Mutations in a minibinder directed at an SRPBCC family protein

The target surface covered by the binder was largely hydrophobic, formed by helices and strands and bordered by charged and polar side chains. The target was an SRPBCC family protein from Muribaculaceae, possibly one domain of it, and the binder had 79 residues in three helices. All structures and binding outcomes were computational predictions, and none was tested by experiment.

Target sequence: MTSYTSQPKEVDMPASAIYARISDFSKFEDLVAKLPEEVRSQLGEVKFTTDTIVIPHNMLGQITLRVSERVPDKRIALQAENAPVPMFMAINLEAKAPELTEVQTAIDVDIPAMLKPMIGPKIEPMLKQSVEKFGEMIANIVKI

Starting binder sequence: DIIERILDRFEERQKKLIKKVDPNSPYAEIILLSLLIFGVIRHLIIIFGGPDLDEEDEEEILDEIDDFFDALEKALEKQ

Predicted starting complex, target first:
Amino acid sequence: MTSYTSQPKEVDMPASAIYARISDFSKFEDLVAKLPEEVRSQLGEVKFTTDTIVIPHNMLGQITLRVSERVPDKRIALQAENAPVPMFMAINLEAKAPELTEVQTAIDVDIPAMLKPMIGPKIEPMLKQSVEKFGEMIANIVKI
Amino acid sequence: DIIERILDRFEERQKKLIKKVDPNSPYAEIILLSLLIFGVIRHLIIIFGGPDLDEEDEEEILDEIDDFFDALEKALEKQ
């Protein structure tokens, strides 16, 4: 299992507040239904359950992200079930002070050792770049 | 590089939008959710398609990003 992580990002919020905003998938479907139609149509037909996000997309087909771990106030991790190798995305939170949290994102992939020389060099730069930008996005939007 | 340009456009549009959002607004959570879902989808497109994306794919993805943010900005103006 190879892990790609973002730089930690400091956010001026309690870890519990950040965790509450990102971890309850059942609330997301209700909120999406309240969006103006113009915005909702751009998101597509995303579906939520307590533990899953199902994303239909023309280029990707259907992708299911399923919760693999919830550690309250510290971590949420999702497995991408349609990935060709085991692949996990996670948001990690570390409280540094009551109103200060470090946010770090991760992408974990389990590429078979026989395939690493072939596939690893192709995807590693993309994963490093993508996880860093994902971390920046999370840190920016949780403050809204 | 194609991936970098896509990610930079999303980040640029996101930062501009966030400056327009009143964090005390009752709509702030809906906007956060919209950005989170759209952002996850865009990152998944890059992760699954990235090595094989070409300039035509890039143009389409950039248009989708612009359309999303244009729609969201219009919705904010009506609040």

Each candidate was made from, and compared with, the best design so far, called the parent. Mutated residues always belong to the binder, and the residues they contacted belong to the target. Mutations were made in groups, so explanations involving any single one are inferences.

The first candidate changed isoleucine 46 to glutamine and phenylalanine 68 to isoleucine. Ile46 had rested on target Met126, and Phe68 on Gln42 and Leu43. The pair sharply reduced predicted binding, and no reliable complex emerged. A polar amide may have suited the methionine poorly, and isoleucine lacked the ring's broad surface.

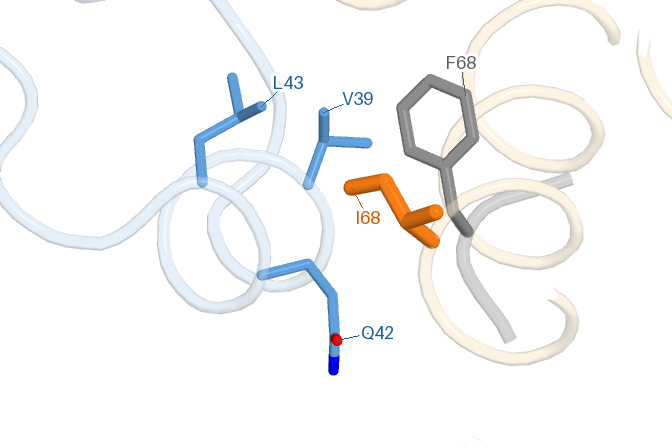
Phenylalanine 68 to isoleucine near target Val39, Gln42 and Leu43, with the old side chain gray, the new one orange and target residues blue. Dashes in these pictures mark polar contacts in a single prediction; the discussion ignores those that don't recur across predictions.

Next came serine 34 to isoleucine, leucine 36 to tyrosine and isoleucine 47 to methionine. Ser34 had grazed target Leu35, Val39 and Leu43, Leu36 had met Phe28 and Ile141, and Ile47 had met Met87 and Leu127. This candidate lost to the parent on predicted affinity. Ile34 contacted Leu35, Met47 added Met89 and Ile107, and Tyr36 reached a wider hydrophobic pocket, hydrogen bonding to the Ile22 backbone. Burying its hydroxyl may have cost more than that bond returned.

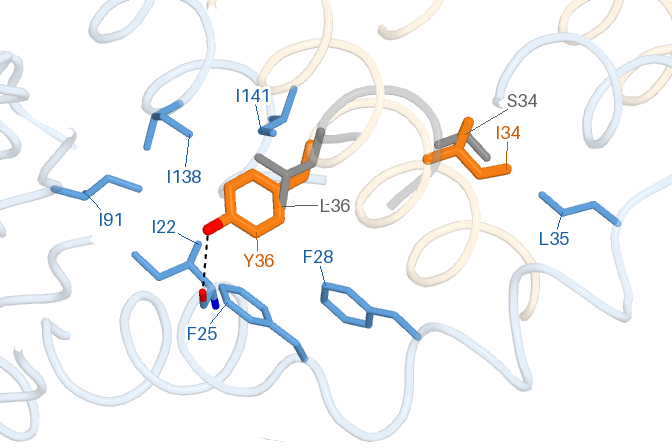
Leucine 36 to tyrosine and serine 34 to isoleucine, with target Ile22, Phe25, Phe28, Leu35 and Ile141.

Isoleucine 18 to glutamate was paired with histidine 43 to phenylalanine. Ile18 had lain against target Asn140 and Ile144, and His43 against Ser130 and Phe134. The predicted verdict was a loss. Phe43 added Met89, Ile107 and Val131, but Glu18 gave up Ile144, and binder Gln14 lost its hydrogen bond to Asn140. Those losses perhaps outweighed the extra packing.

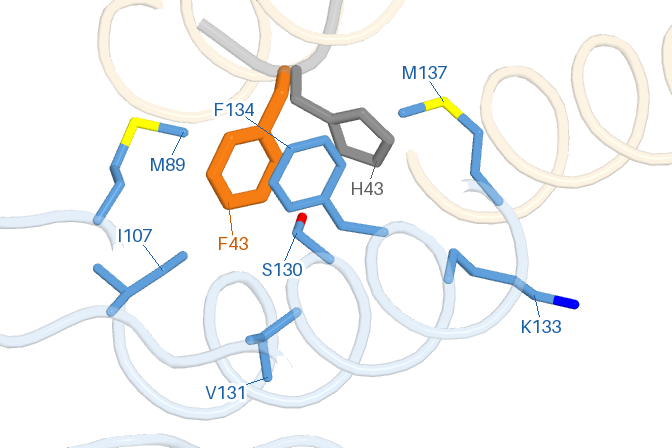
Histidine 43 to phenylalanine among target Met89, Ile107, Ser130, Val131 and Phe134.

Another candidate combined isoleucine 3 to valine, leucine 33 to alanine and alanine 71 to serine. The old residues had touched, respectively, target Met126; Phe28, Leu31 and Val32; and Glu38 and Val39. The combination improved predicted binding and became the parent. Val3 kept Met126, Ala33 kept Leu31, and Ser71 hydrogen bonded to Gln42. Binder Glu29 and Ile30 gained contacts with Leu31 and Lys34, suggesting that the smaller residue at 33 let the second helix settle closer.

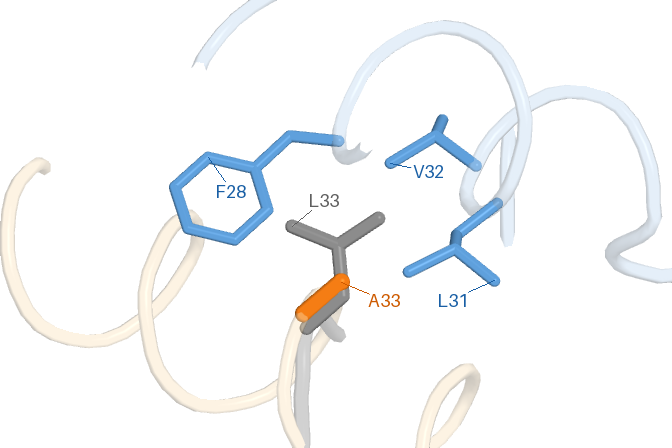
Leucine 33 to alanine beside target Phe28, Leu31 and Val32.

Phenylalanine 10 to alanine, phenylalanine 38 to isoleucine and phenylalanine 68 to methionine replaced rings that had covered target Met137, Leu43 and the Val39, Gln42 and Leu43 patch, respectively. The candidate lost heavily on predicted affinity. Ala10 had no lasting contact, Ile38 only brushed Leu43, and Met68 let go of Val39. The loss of hydrophobic cover was the likely cause.

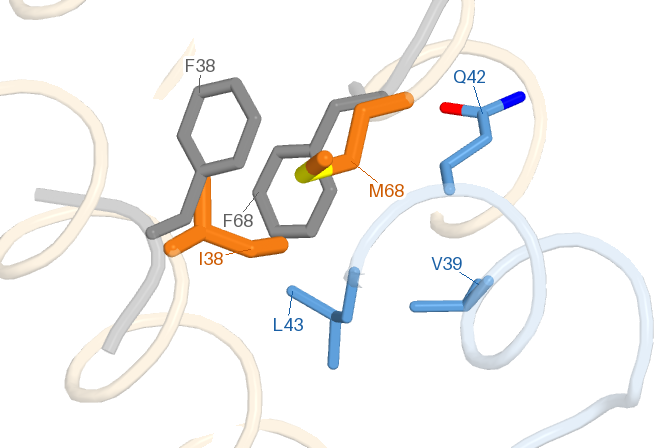
Phenylalanine 68 to methionine and phenylalanine 38 to isoleucine, with target Val39, Gln42 and Leu43.

Isoleucine 45 to valine, phenylalanine 48 to aspartate and leucine 72 to valine followed. Ile45 had touched target His57, Leu72 had touched Val39, and Phe48 had sat among Leu60, Ile63, Ala83 and Met87. The modelled result was a large loss, with no dependable placement of the binder. A carboxylate in that nonpolar pocket was the most plausible liability.

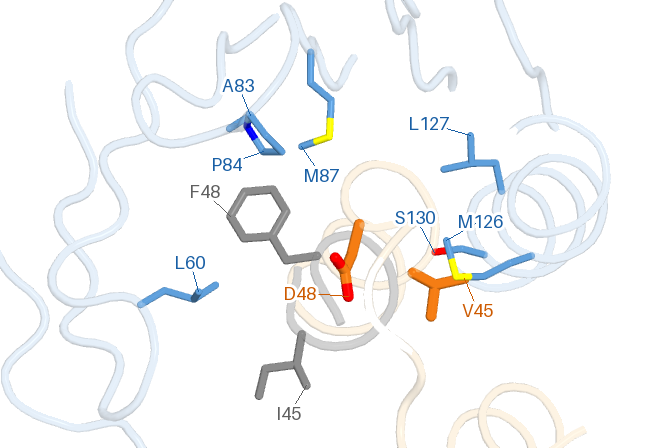
Phenylalanine 48 to aspartate and isoleucine 45 to valine, overlaid on the parent's pose near target Leu60, Ala83, Pro84 and Met87.

A further candidate carried isoleucine 18 to arginine, leucine 32 to isoleucine and phenylalanine 48 to tryptophan. Ile18 had contacted target Asn140, Ile141 and Ile144, Leu32 had contacted Arg21, Ile141 and Val142, and Phe48 had occupied the same pocket. These mutations reduced predicted binding. Arg18 retained only Ile144, Ile32 traded Val142 for Ile144, and Trp48 left Met87 for Asn82 and Pro84. Binder Glu11 and Gln14 also lost contacts, so the first helix may have loosened.

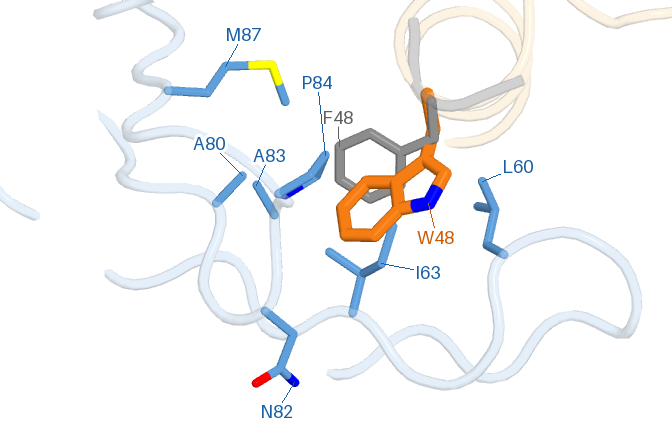
Phenylalanine 48 to tryptophan among target Leu60, Ile63, Asn82, Ala83, Pro84 and Met87.

Alanine 33 to glutamate, phenylalanine 48 to leucine and proline 51 to leucine altered residues that had faced target Leu31, the Leu60 pocket and Met126, respectively. The candidate fell far behind the parent in predicted affinity. Glu33 formed a salt bridge with Arg21, Leu48 lost Leu60, and Leu51 added Lys122 and Ile123. The contacts did not readily explain so large a drop, although a charge beside Leu31 may have been costly.

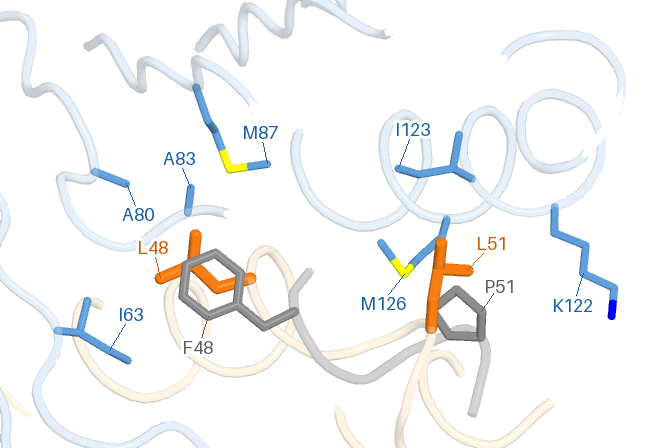
Phenylalanine 48 to leucine and proline 51 to leucine, with target Ile63, Met87, Lys122, Ile123 and Met126.

Leucine 7 to methionine, glutamate 29 to aspartate and alanine 75 to lysine were made together. Leu7 had lain on target Gln129 and Lys133, Glu29 on Leu31, and Ala75 on Pro36. The computed verdict was a heavy loss. Met7 made no stable contact, Lys75 touched Ser41, and Asp29 met Met137 and Asn140, close to the like charge of Glu136. Such different partners suggested that the binder had shifted on the target.

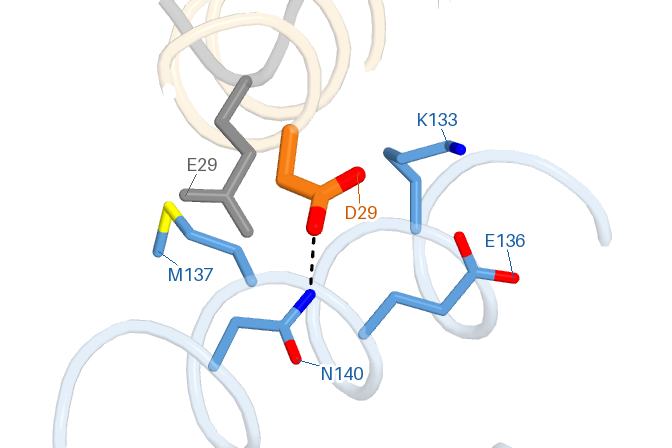
Glutamate 29 to aspartate, with the old binder overlaid on the new pose near target Lys133, Glu136, Met137 and Asn140.

Leucine 32 to tyrosine was combined with lysine 78 to glutamate. Leu32 had touched target Arg21, Ile141 and Val142, while Lys78 had no consistent partner. Predicted binding improved, and both mutations were carried forward. Tyr32 kept those contacts, added Phe28 and Ile144, and hydrogen bonded to the Arg21 backbone. Glu78 stayed clear of the target, so the ring's fuller packing was the likelier contributor.

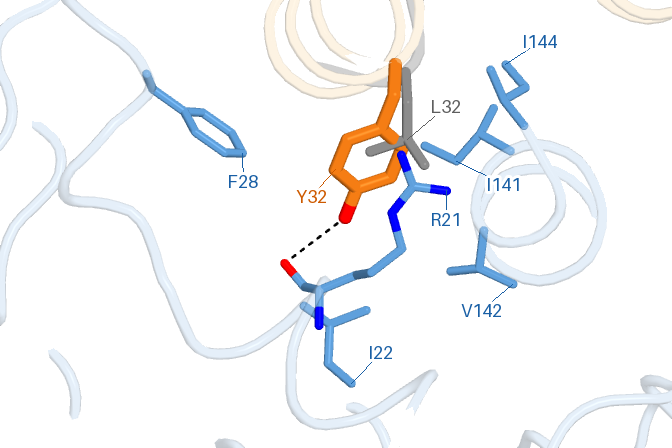
Leucine 32 to tyrosine among target Arg21, Phe28, Ile141, Val142 and Ile144.

The next candidate had proline 23 to glycine, isoleucine 30 to leucine and glycine 39 to arginine. Ile30 had rested on target Lys34 and Leu35, while Pro23, in a loop, had skimmed Lys143 and Ile144, and Gly39 had skimmed Met137. It lost by a wide margin on predicted affinity and could not be placed with confidence. A long, charged arginine may have found no room where glycine had been.

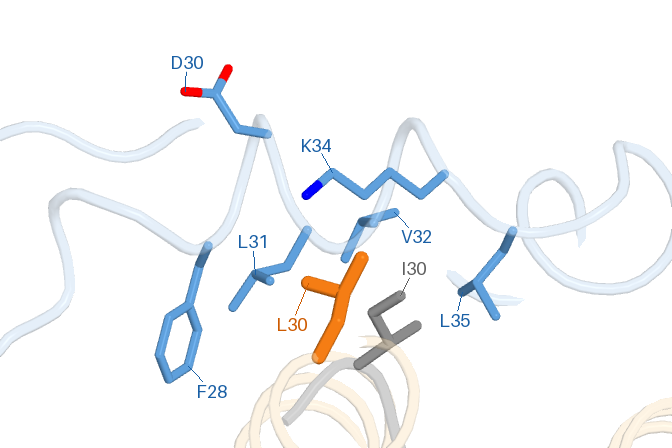
Isoleucine 30 to leucine, overlaid on the parent's pose beside target Leu31, Lys34 and Leu35.

Glutamine 14 to isoleucine, histidine 43 to methionine and isoleucine 45 to valine came next. Gln14 had covered target Met137 and Ile141 and hydrogen bonded to Asn140. His43 had hydrogen bonded to Ser130 beside Lys133 and Phe134, and Ile45 had touched His57 and Leu60. The prediction was a severe loss, without a trustworthy complex. Neither Ile14 nor Met43 could reproduce the side-chain hydrogen bonds, which may have contributed.

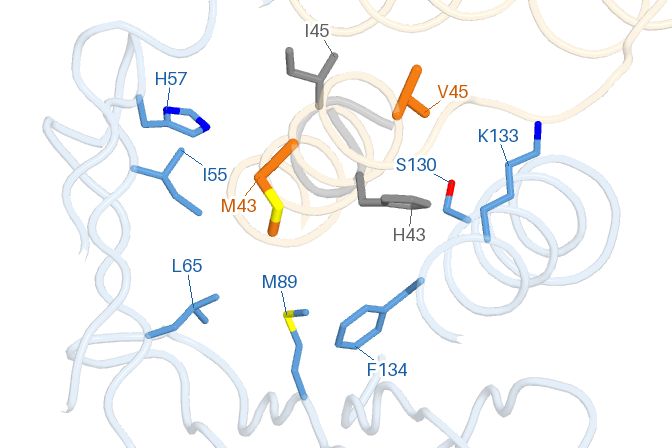
Histidine 43 to methionine and isoleucine 45 to valine, with target His57, Ser130, Lys133 and Phe134.

Another candidate joined tyrosine 32 to leucine, isoleucine 46 to valine and phenylalanine 48 to alanine. Tyr32 had spanned target Arg21, Phe28 and Ile141, Ile46 had touched Met126, and Phe48 had met Ile63, Ala83, Pro84 and Met87. The changes reduced predicted binding. Val46 kept Met126, but Leu32 lost Phe28 and the backbone hydrogen bond, and Ala48 scarcely reached Leu60. Underfilling both sites probably explained the decline.

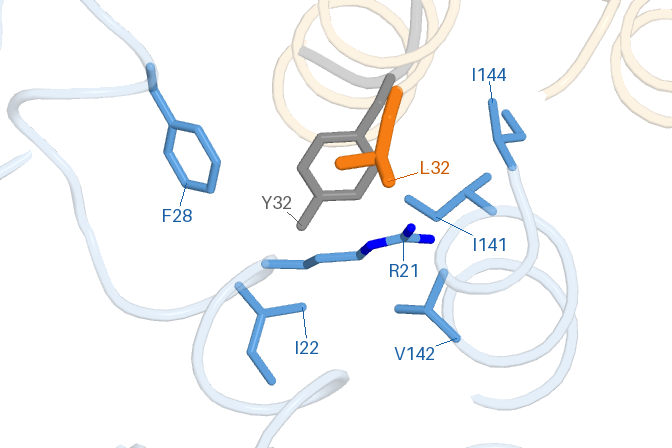
Tyrosine 32 to leucine among target Arg21, Phe28, Ile141, Val142 and Ile144.

Glutamate 11 to aspartate, tyrosine 32 to phenylalanine and serine 71 to aspartate each altered a polar interaction. Glu11 had formed a salt bridge with target Lys133, Tyr32 had bonded to the Arg21 backbone, and Ser71 to Glu38 and Gln42. The candidate tied on predicted affinity, and the parent was retained. Asp11 kept the salt bridge, Asp71 kept the Gln42 bond, and Phe32 still reached Phe28. The ring at 32 therefore seemed to matter more than its hydroxyl.

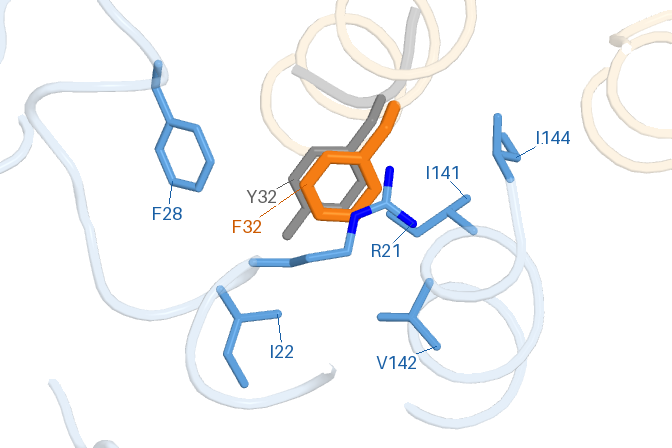
Tyrosine 32 to phenylalanine beside target Arg21, Phe28, Ile141 and Val142.

Alanine 28 to glycine accompanied valine 40 to histidine and isoleucine 46 to histidine. Ala28 had touched target Ile144, Val40 had lightly met Ile55, Leu65, Phe134 and Met137, and Ile46 had touched Met126. The modelled verdict was a large loss, and the binding arrangement became uncertain. Polar rings probably suited these nonpolar sites poorly, and glycine may have weakened the helix.

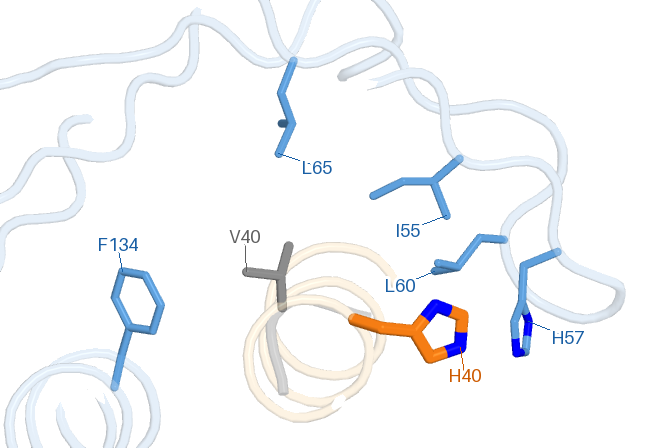
Valine 40 to histidine, overlaid on the parent's pose near target Ile55, Leu65 and Phe134.

Isoleucine 30 to valine, leucine 36 to phenylalanine and isoleucine 46 to valine were then combined. Ile30 had contacted target Lys34 and Leu35, Leu36 had contacted Phe28 and Ile141, and Ile46 had contacted Met126. This set improved predicted binding and became the parent. Val30 added Leu31, Val46 held Met126, and Phe36 extended to Phe25 and Ile138. Phenylalanine plausibly filled the pocket without the cost of burying a hydroxyl, although the earlier tyrosine candidate had differed elsewhere too.

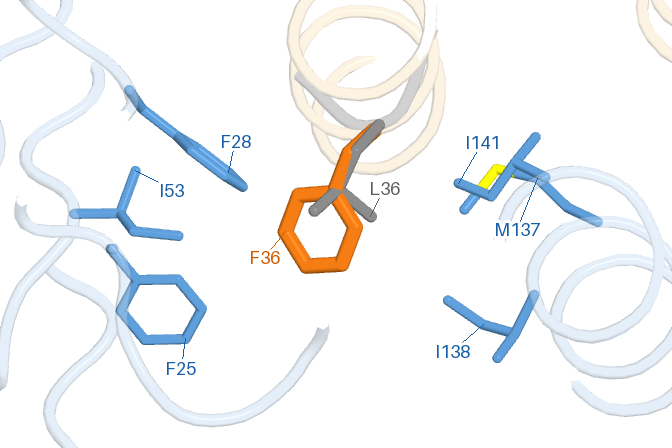
Leucine 36 to phenylalanine among target Phe25, Phe28, Ile138 and Ile141.

Isoleucine 37 to valine, phenylalanine 48 to leucine and alanine 75 to serine followed. Ile37 had met the target's Phe28, Leu43 and Phe48, the binder's Phe48 had filled the Leu60 pocket, and Ala75 had touched Pro36. The candidate drew level on predicted affinity and was not adopted. Val37 added Val46, Ser75 kept Pro36, and Leu48 held Leu60, Ile63 and Met87. Leucine thus appeared tolerable at 48, pointing to its companion mutations in the earlier loss.

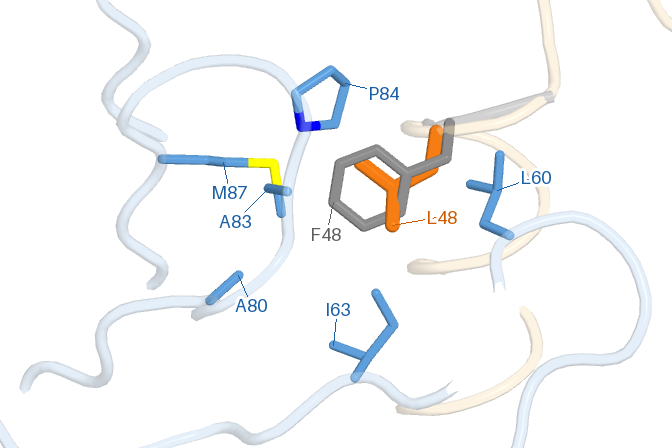
Phenylalanine 48 to leucine among target Leu60, Ile63, Ala83, Pro84 and Met87.

Lysine 15 to alanine, isoleucine 18 to phenylalanine and isoleucine 31 to alanine formed another candidate. Ile18 had lain on target Asn140, Ile141 and Ile144, while Lys15 had just reached Asn140 and Ile31 had just reached Ile144. The predicted outcome was a large loss. Ala15 lost contact, Ala31 stayed marginal, Phe18 exchanged Ile141 for Lys143, and binder Gln14 lost its Asn140 bond. These modest changes did not fully explain the drop.

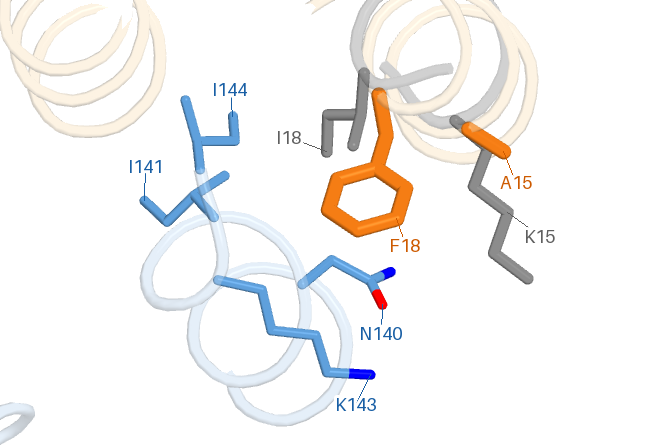
Isoleucine 18 to phenylalanine and lysine 15 to alanine, with target Asn140, Ile141, Lys143 and Ile144.

Proline 23 to arginine, alanine 28 to valine and leucine 35 to phenylalanine all faced the target's C-terminal end. Pro23 had grazed Lys143 and Ile144, Ala28 had touched Ile144, and Leu35 had touched Ile141. Together they reduced predicted binding. Arg23 lay against Lys143, Val28 kept Ile144, and Phe35 added it. Binder Gln14 lost Met137 and Asn140, suggesting that the extra bulk displaced the first helix.

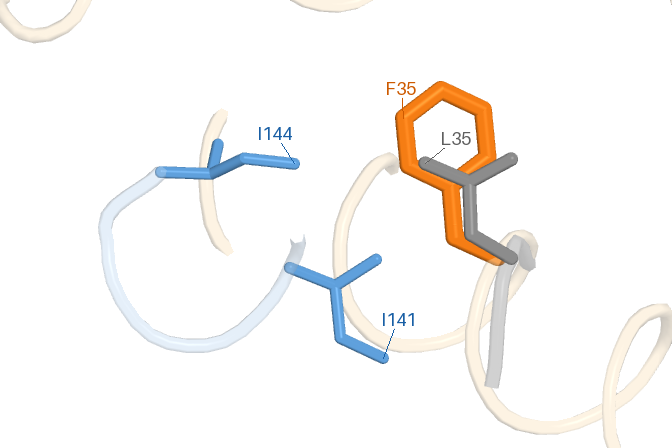
Leucine 35 to phenylalanine beside target Ile141 and Ile144.

The best design overall was the candidate that introduced Val30, Phe36 and Val46, having inherited Val3, Tyr32, Ala33, Ser71 and Glu78. Its interface was modelled with confidence, and its predicted binding was far better than that of the starting design.

Final binder sequence: DIVERILDRFEERQKKLIKKVDPNSPYAEVIYASLFIFGVIRHLIVIFGGPDLDEEDEEEILDEIDDFFDSLEKALEEQ

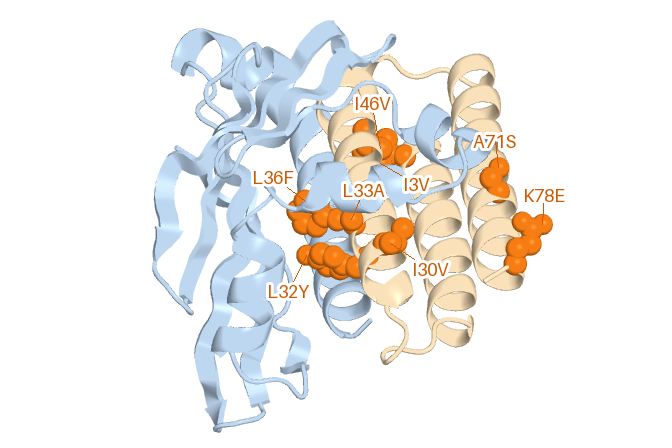
The final complex, with the target pale blue, the binder pale orange and side chains that differ from the start as orange spheres.

The predictions favored a hydrophobic second helix as the core of the interface. They favored an aromatic ring at binder position 32, against target Arg21, Phe28 and Ile141, and phenylalanine at 36, against Phe25, Phe28 and Ile138. Small nonpolar residues suited 30 and 33, beside target Leu31. Position 48 accepted phenylalanine or leucine in the pocket of Leu60, Ile63 and Met87, and 46 accepted valine or isoleucine on Met126.

Around this core, the best models retained binder Phe10 on Met137, Ile18 on Ile141 and Ile144, Ile45 on His57, and Phe38 and Phe68 on Leu43. Polar support came from His43 beside Ser130 and Phe134, an acid at 11 facing Lys133, and a hydrogen-bonding residue at 71 facing Gln42. The bond from binder Gln14 to Asn140 vanished in many losing candidates but also in both ties, so it did not appear essential.

Subject to the grouping of mutations, the predictions disfavored polar or charged residues at 40, 46 and 48, arginine at 39, removal of the supporting phenylalanines, and added bulk near the target's C-terminal end at 18, 28 and 35. Extra contacts alone were a poor guide, since several candidates gained them and still lost predicted affinity.